# A helical minibinder against an addiction module antitoxin

The target is a protein annotated as an addiction module antitoxin, and the sequence used here may be just one domain of it.

Target sequence: MYRLRFEKRVFKDLDKIPNNDALRIDNNIRMLKENPHPPGSKKLTGEHSLYRIRQGNYRIIYTVSHATREVRILAVRHRKEAYR

Starting binder, 93 residues: MSAERAEYAGKSLAELVADLRRKLARFRRLVERARRRGVDPEDLRELRDDATRAAVPVSLIAAASDDPEGREEVGRLERRFKRLYRKAERLLQ

The site is mostly helical, with a strand along one edge. The target's L4, F6, F11 and I29 offer a hydrophobic surface, as do its A22 and L23, and around them lie its polar and charged D15, N19, N20, D26, N27, R30 and K33. The starting binder lays helix 2 across this site, while helix 3 reaches the target's N20 and L23.

All structures and changes in binding described here come from computation, not experiment. Each variant is made from the running best and compared with it, and mutated positions are always the binder's.

## 1. Positions 49 and 82

The first variant combines D to S at position 49 with K to R at position 82, and predicted binding is stronger. On helix 2, D49 hydrogen-bonds to the target's N19, which serine only grazes. On helix 3, K82 sits near the like charge of the target's R30. Arginine keeps that neighbour, but also lies against the target's L23, forms a salt bridge with its D26 and hydrogen-bonds to its N27.

Elsewhere, binder R53 gains a salt bridge to target D15, and binder Y85 settles against target N19. The broad guanidinium group at 82 is a plausible source of the gain, although the mutations are not tested separately. Both are carried forward.

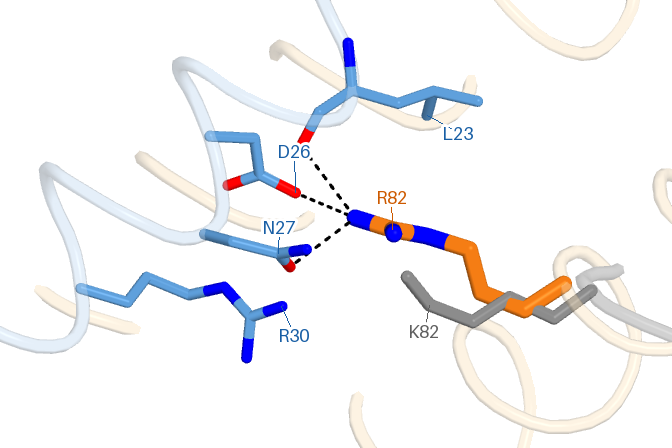
K to R at position 82 beside target L23, D26, N27 and R30, with the old side chain in gray, the new one in orange and target residues in blue. The close-ups each come from a single predicted structure, whose polar contacts are dashed; the text counts only contacts that most of the models share.

## 2. Positions 1 and 60

With M to Q at position 1 and L to I at position 60, the design is predicted to bind worse. M1, in a loop, has no consistent partner, and glutamine only brushes the target's R5. L60 on helix 2 spans the target's F6, F11, D26 and I29, whereas isoleucine reaches just the phenylalanines. That lost packing is a likely cause, though this pair cannot assign the blame. Neither mutation is kept.

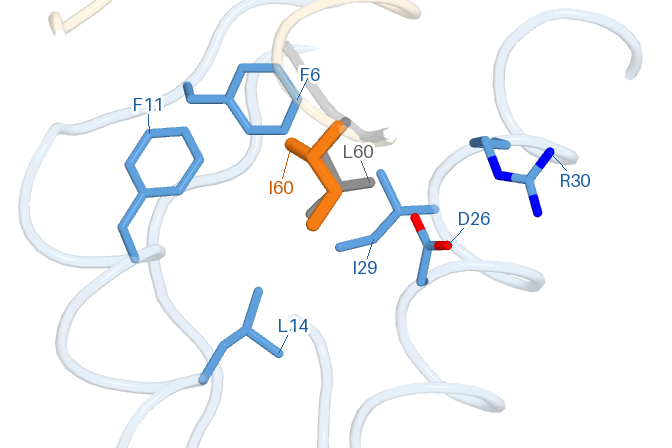
L to I at position 60, among target F6, F11, L14, D26, I29 and R30.

## 3. Position 61

Changing I to V at position 61 reduces predicted binding. This helix 2 residue still rests on the target's F11, but with one carbon fewer it probably covers the ring less well. The salt bridge from binder R53 to target D15 also disappears, along with the packing of binder R82 against target L23. Isoleucine stays.

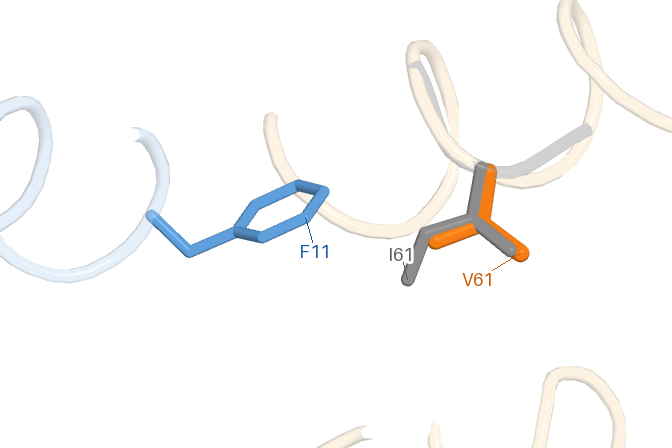
I to V at position 61, next to target F11.

## 4. Position 56

The mutation V to K at position 56 is predicted to destabilize the complex severely. V56 sits in the middle of helix 2, against the target's A22. The variant cannot be placed reliably on the target, so its contacts are unknown. Presumably a long, charged side chain is hard to accommodate where a small hydrophobic one fits closely. The running best keeps valine.

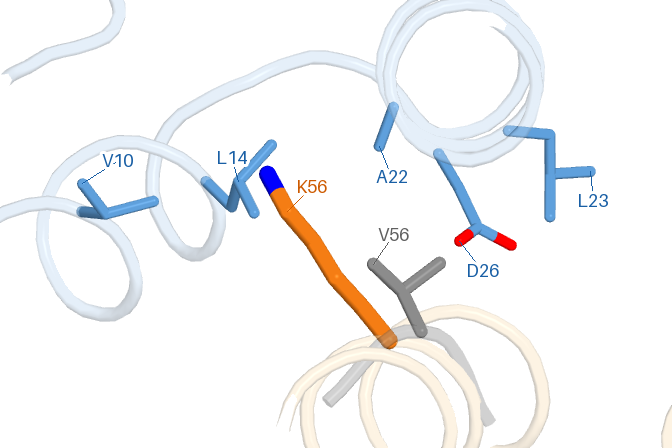
V to K at position 56, with the variant superimposed on the earlier design's pose near target V10, L14, A22, L23 and D26.

## 5. Position 49

Predicted binding is weaker with S to A at position 49. Both residues make only glancing contact with the target's N19, so the local contacts do not explain the result. Binder R53 does lose its salt bridge to target D15, which suggests an indirect effect of removing the hydroxyl a helical turn away. Serine is retained.

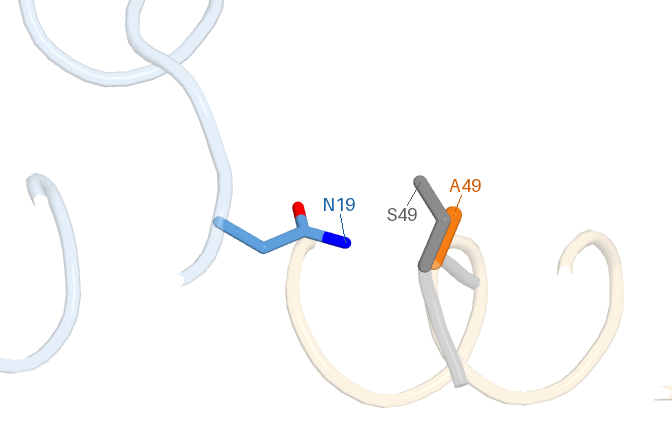
S to A at position 49, beside target N19.

## 6. Position 8

Y to F at position 8 leaves predicted binding essentially unchanged. Either ring reaches from the binder's loop to lie against the target's F11. The aromatic surface therefore seems sufficient for this contact, with the hydroxyl adding little. The running best continues with tyrosine.

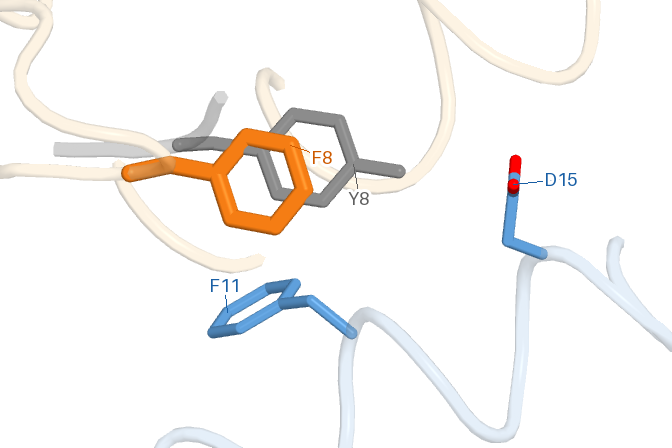
Y to F at position 8, with target F11 and D15.

## 7. Position 81

The variant with F to W at position 81 is predicted to bind far worse. F81 on helix 3 presses against the target's L23, and with tryptophan no trustworthy arrangement of the complex emerges. Since both residues are aromatic, size and shape are the likely problem: the indole may not fit the space a phenyl ring fills. Phenylalanine stays.

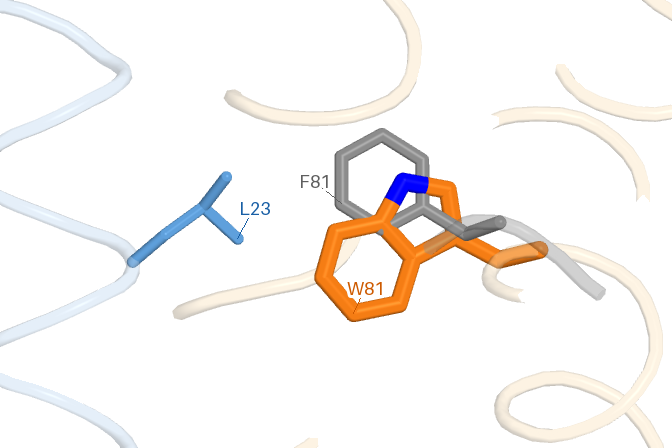
F to W at position 81, alongside target L23.

## 8. Position 82

R to Q at position 82 weakens predicted binding. Arginine engages the target's L23, D26 and N27, while the shorter, neutral glutamine makes no lasting contact. Binder Y85 also comes away from target N19, although binder Y8 gains a hydrogen bond to target D15. Arginine's interactions appear to outweigh any repulsion from the target's R30, and it remains in place.

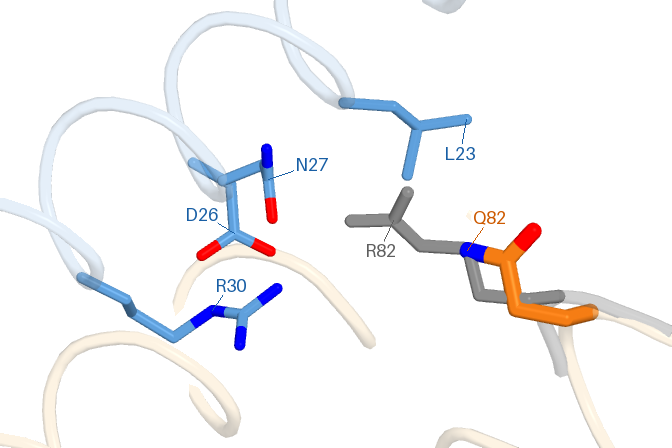
R to Q at position 82, facing target L23, D26, N27 and R30.

## 9. Position 78

With E to D at position 78, predicted binding is much stronger. Either acid on helix 3 forms a salt bridge with the target's R30 while lying near the like charge of its D26. The new contacts are farther along the helix, where binder Y85 hydrogen-bonds to the backbone of target N20 and binder E89 also bonds to that asparagine.

A side chain shorter by one methylene may hold the salt bridge with less loss of freedom, or let helix 3 seat better. The contacts at 78 alone do not account for so large a gain. This variant becomes the running best.

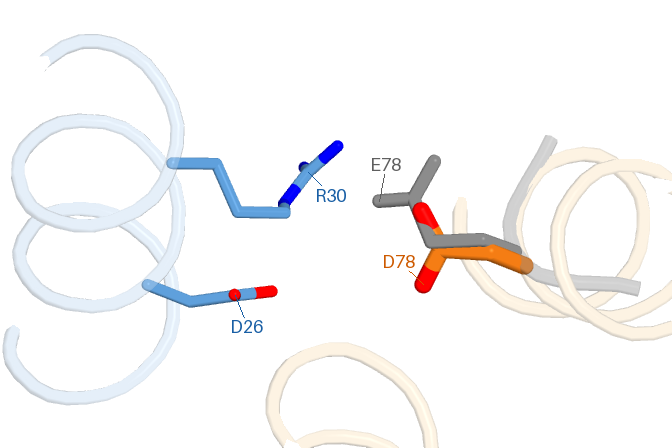
E to D at position 78, near target D26 and R30.

## 10. Position 48

R to M at position 48 is predicted to stabilize the complex. Both side chains, on helix 2, merely skim the target's N19. Binder V56 now also touches target D26, while binder Y85 gives up its hydrogen bonding to target N20. A small shift in how the helices sit might be responsible, but the contacts offer no clear explanation. Methionine is carried forward.

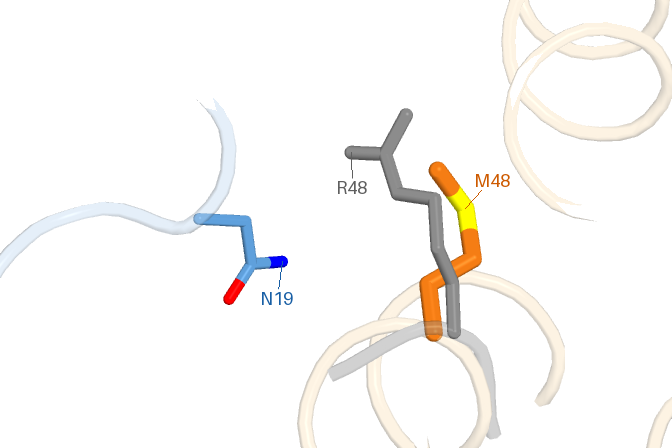
R to M at position 48, beside target N19.

## 11. Position 85

Predicted binding is about the same after Y to F at position 85. Tyrosine on helix 3 lies against the target's N19 and L23, and phenylalanine preserves that packing while also touching its N20. As at position 8, the ring seems to matter more than the hydroxyl. The running best keeps tyrosine.

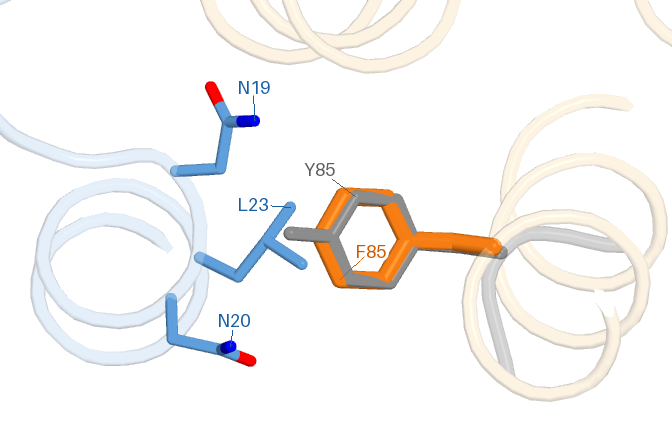
Y to F at position 85, with target N19, N20 and L23.

## 12. Position 60

Made on its own, L to I at position 60 reduces predicted binding. As in variant 2, isoleucine holds on to the target's F6 and F11 but loses its D26 and I29, and this time no second mutation clouds the comparison. The two residues are isomers, so the preference probably reflects shape, with leucine branching farther from the backbone and spreading across more of the site. Leucine stays.

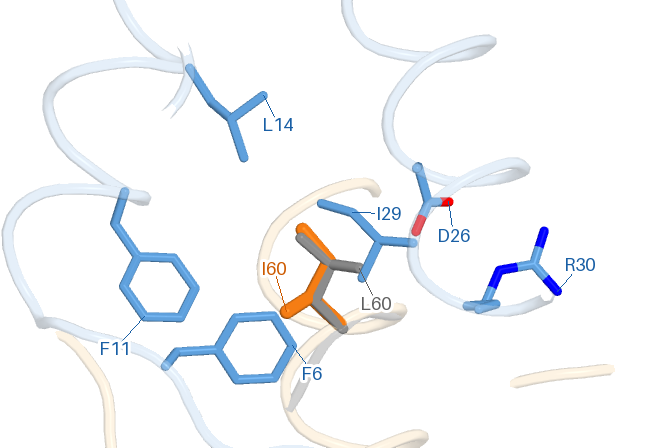
L to I at position 60, surrounded by target F6, F11, L14, D26, I29 and R30.

## 13. Position 53

R to H at position 53 makes no appreciable difference to predicted binding. Arginine on helix 2 forms a salt bridge with the target's D15 and hydrogen-bonds to its backbone. Histidine loses the salt bridge, but rests against that aspartate and bonds to the backbone of target D15 and I17. These interactions seem to compensate for the missing charge pair. Arginine is retained.

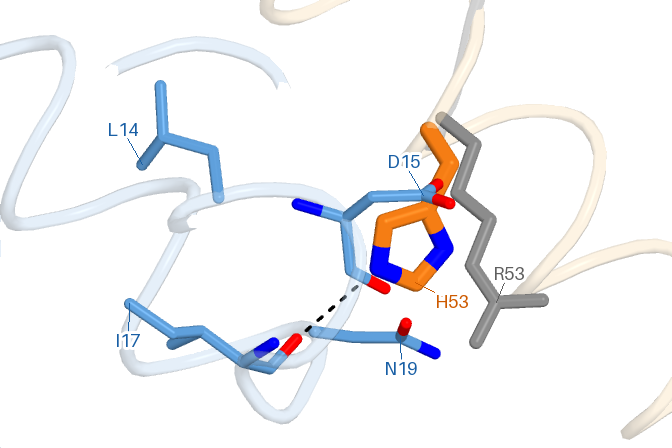
R to H at position 53, near target L14, D15, I17 and N19.

## 14. Position 5

The variant with R to D at position 5 is predicted to bind about as well as the running best. The binder's loop arginine has no stable contact, and aspartate comes only into marginal contact with the target's own R5. Opposite charges probably contribute little when they meet so loosely. The mutation is not adopted.

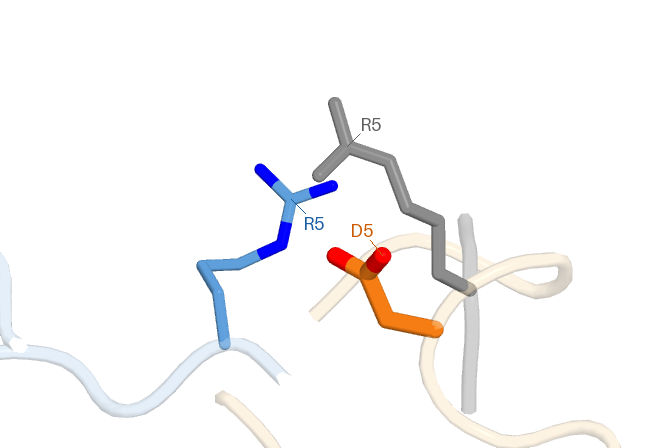
R to D at position 5 of the binder, beside the target's R5.

## 15. Positions 53 and 86

Together, R to N at position 53 and R to I at position 86 make predicted binding much weaker. Asparagine scarcely reaches the target's D15, losing both the salt bridge and the backbone hydrogen bond. Position 86 on helix 3 has no persistent target contact with either residue.

Given that histidine is tolerated at 53, losing the grip on the target's backbone along with the charge pair is a reasonable explanation. An effect of I86 on the binder itself cannot be excluded. Both mutations are dropped.

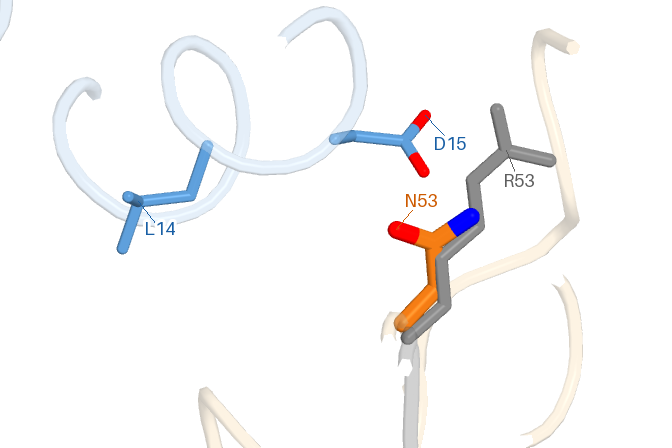
R to N at position 53, with target L14 and D15.

## 16. Position 82

R to F at position 82 is predicted to destabilize the complex. The ring still meets the target's L23, but cannot reproduce arginine's salt bridge to target D26 or its hydrogen bonds to target N27 and the L23 backbone. Binder Y85 regains a hydrogen bond to target N20, apparently too little to compensate. Taken with the glutamine variant, this suggests that the position needs both reach and charged hydrogen-bond donors. Arginine stays.

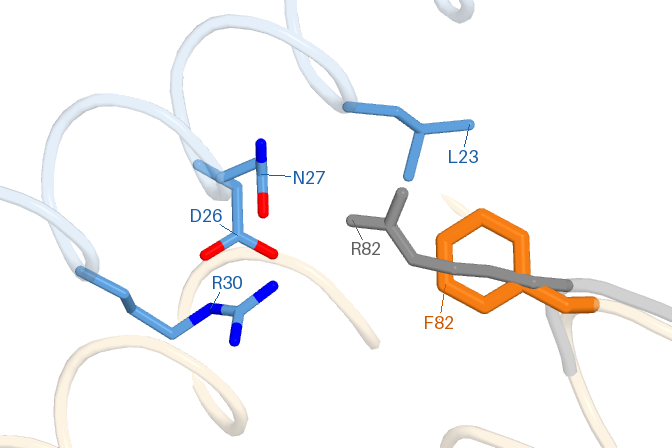
R to F at position 82, opposite target L23, D26, N27 and R30.

## 17. Positions 63 and 85

Predicted binding is sharply reduced by A to S at position 63 combined with Y to K at position 85. On helix 2, serine keeps alanine's packing against the target's R30 and its backbone hydrogen bond to target K33. Lysine at 85 touches target L23 and hydrogen-bonds to target N20, but no longer covers target N19.

Binder R82 also loses its packing and backbone bond with target L23, and binder V56 shifts from target D26 to L23. Replacing the ring with a positive charge close to R82 looks the likelier cause, but the pair does not isolate it. Neither mutation is kept.

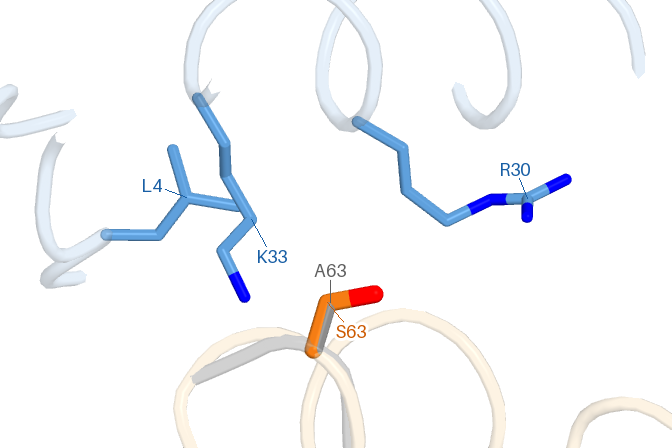
A to S at position 63, near target L4, R30 and K33.

## 18. Position 89

With E to Q at position 89, predicted binding holds roughly steady. Acid and amide both hydrogen-bond from helix 3 to the target's N20, and binder Y85 picks up a bond to the same residue. The charge seems dispensable against this neutral partner. Glutamate remains.

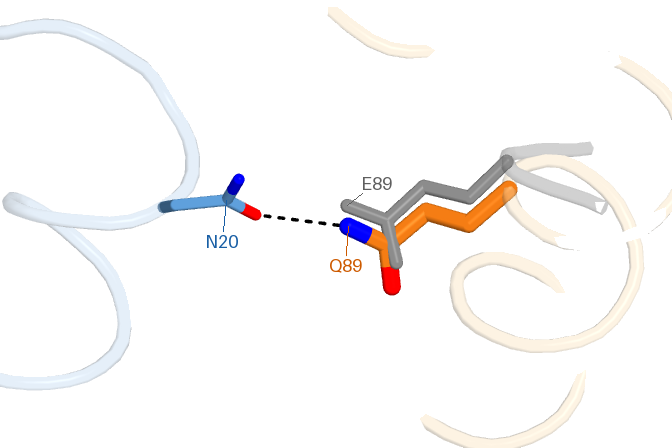
E to Q at position 89, next to target N20.

## The final design and what the target wants

The best design overall is variant 10, which is predicted to bind far better than the start. It carries R to M at position 48, D to S at position 49, E to D at position 78 and K to R at position 82.

Final sequence: MSAERAEYAGKSLAELVADLRRKLARFRRLVERARRRGVDPEDLRELMSDATRAAVPVSLIAAASDDPEGREEVGRLDRRFRRLYRKAERLLQ

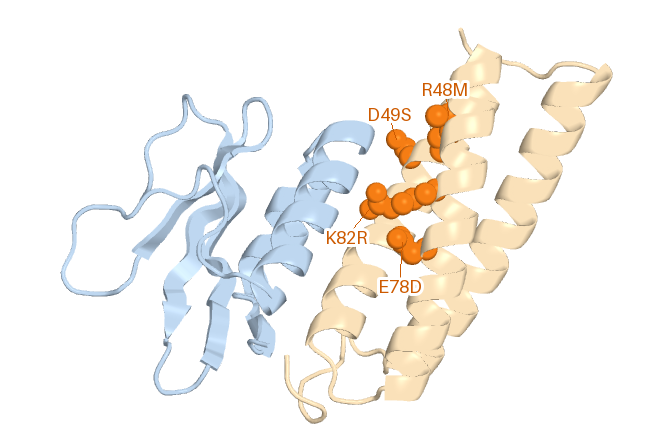
The whole final complex, with the target in pale blue, the binder in pale orange and the side chains that differ from the start as orange spheres.

The predictions favor a closely fitted hydrophobic centre. On the binder, that means a small valine at 56 against target A22, leucine at 60 across target F6, F11, D26 and I29, and isoleucine at 61 on target F11. Phenylalanine at 81 and an aromatic ring at 85 cover target L23, and either tyrosine or phenylalanine serves at 8 and 85.

Around that centre, they favor arginine at 82 for target D26 and N27, aspartate over glutamate at 78 opposite target R30, and arginine or histidine at 53 to reach the backbone of target D15. Methionine at 48 and serine at 49 are preferred for less evident reasons, while positions 5 and 89 tolerate the changes of charge tried.

The predictions argue most strongly against lysine at 56, tryptophan at 81, and the pairings of asparagine at 53 with isoleucine at 86 and of serine at 63 with lysine at 85. Even conservative changes of shape at 60 and 61 weaken predicted binding, so the centre of this site appears to need the right fit as well as hydrophobicity.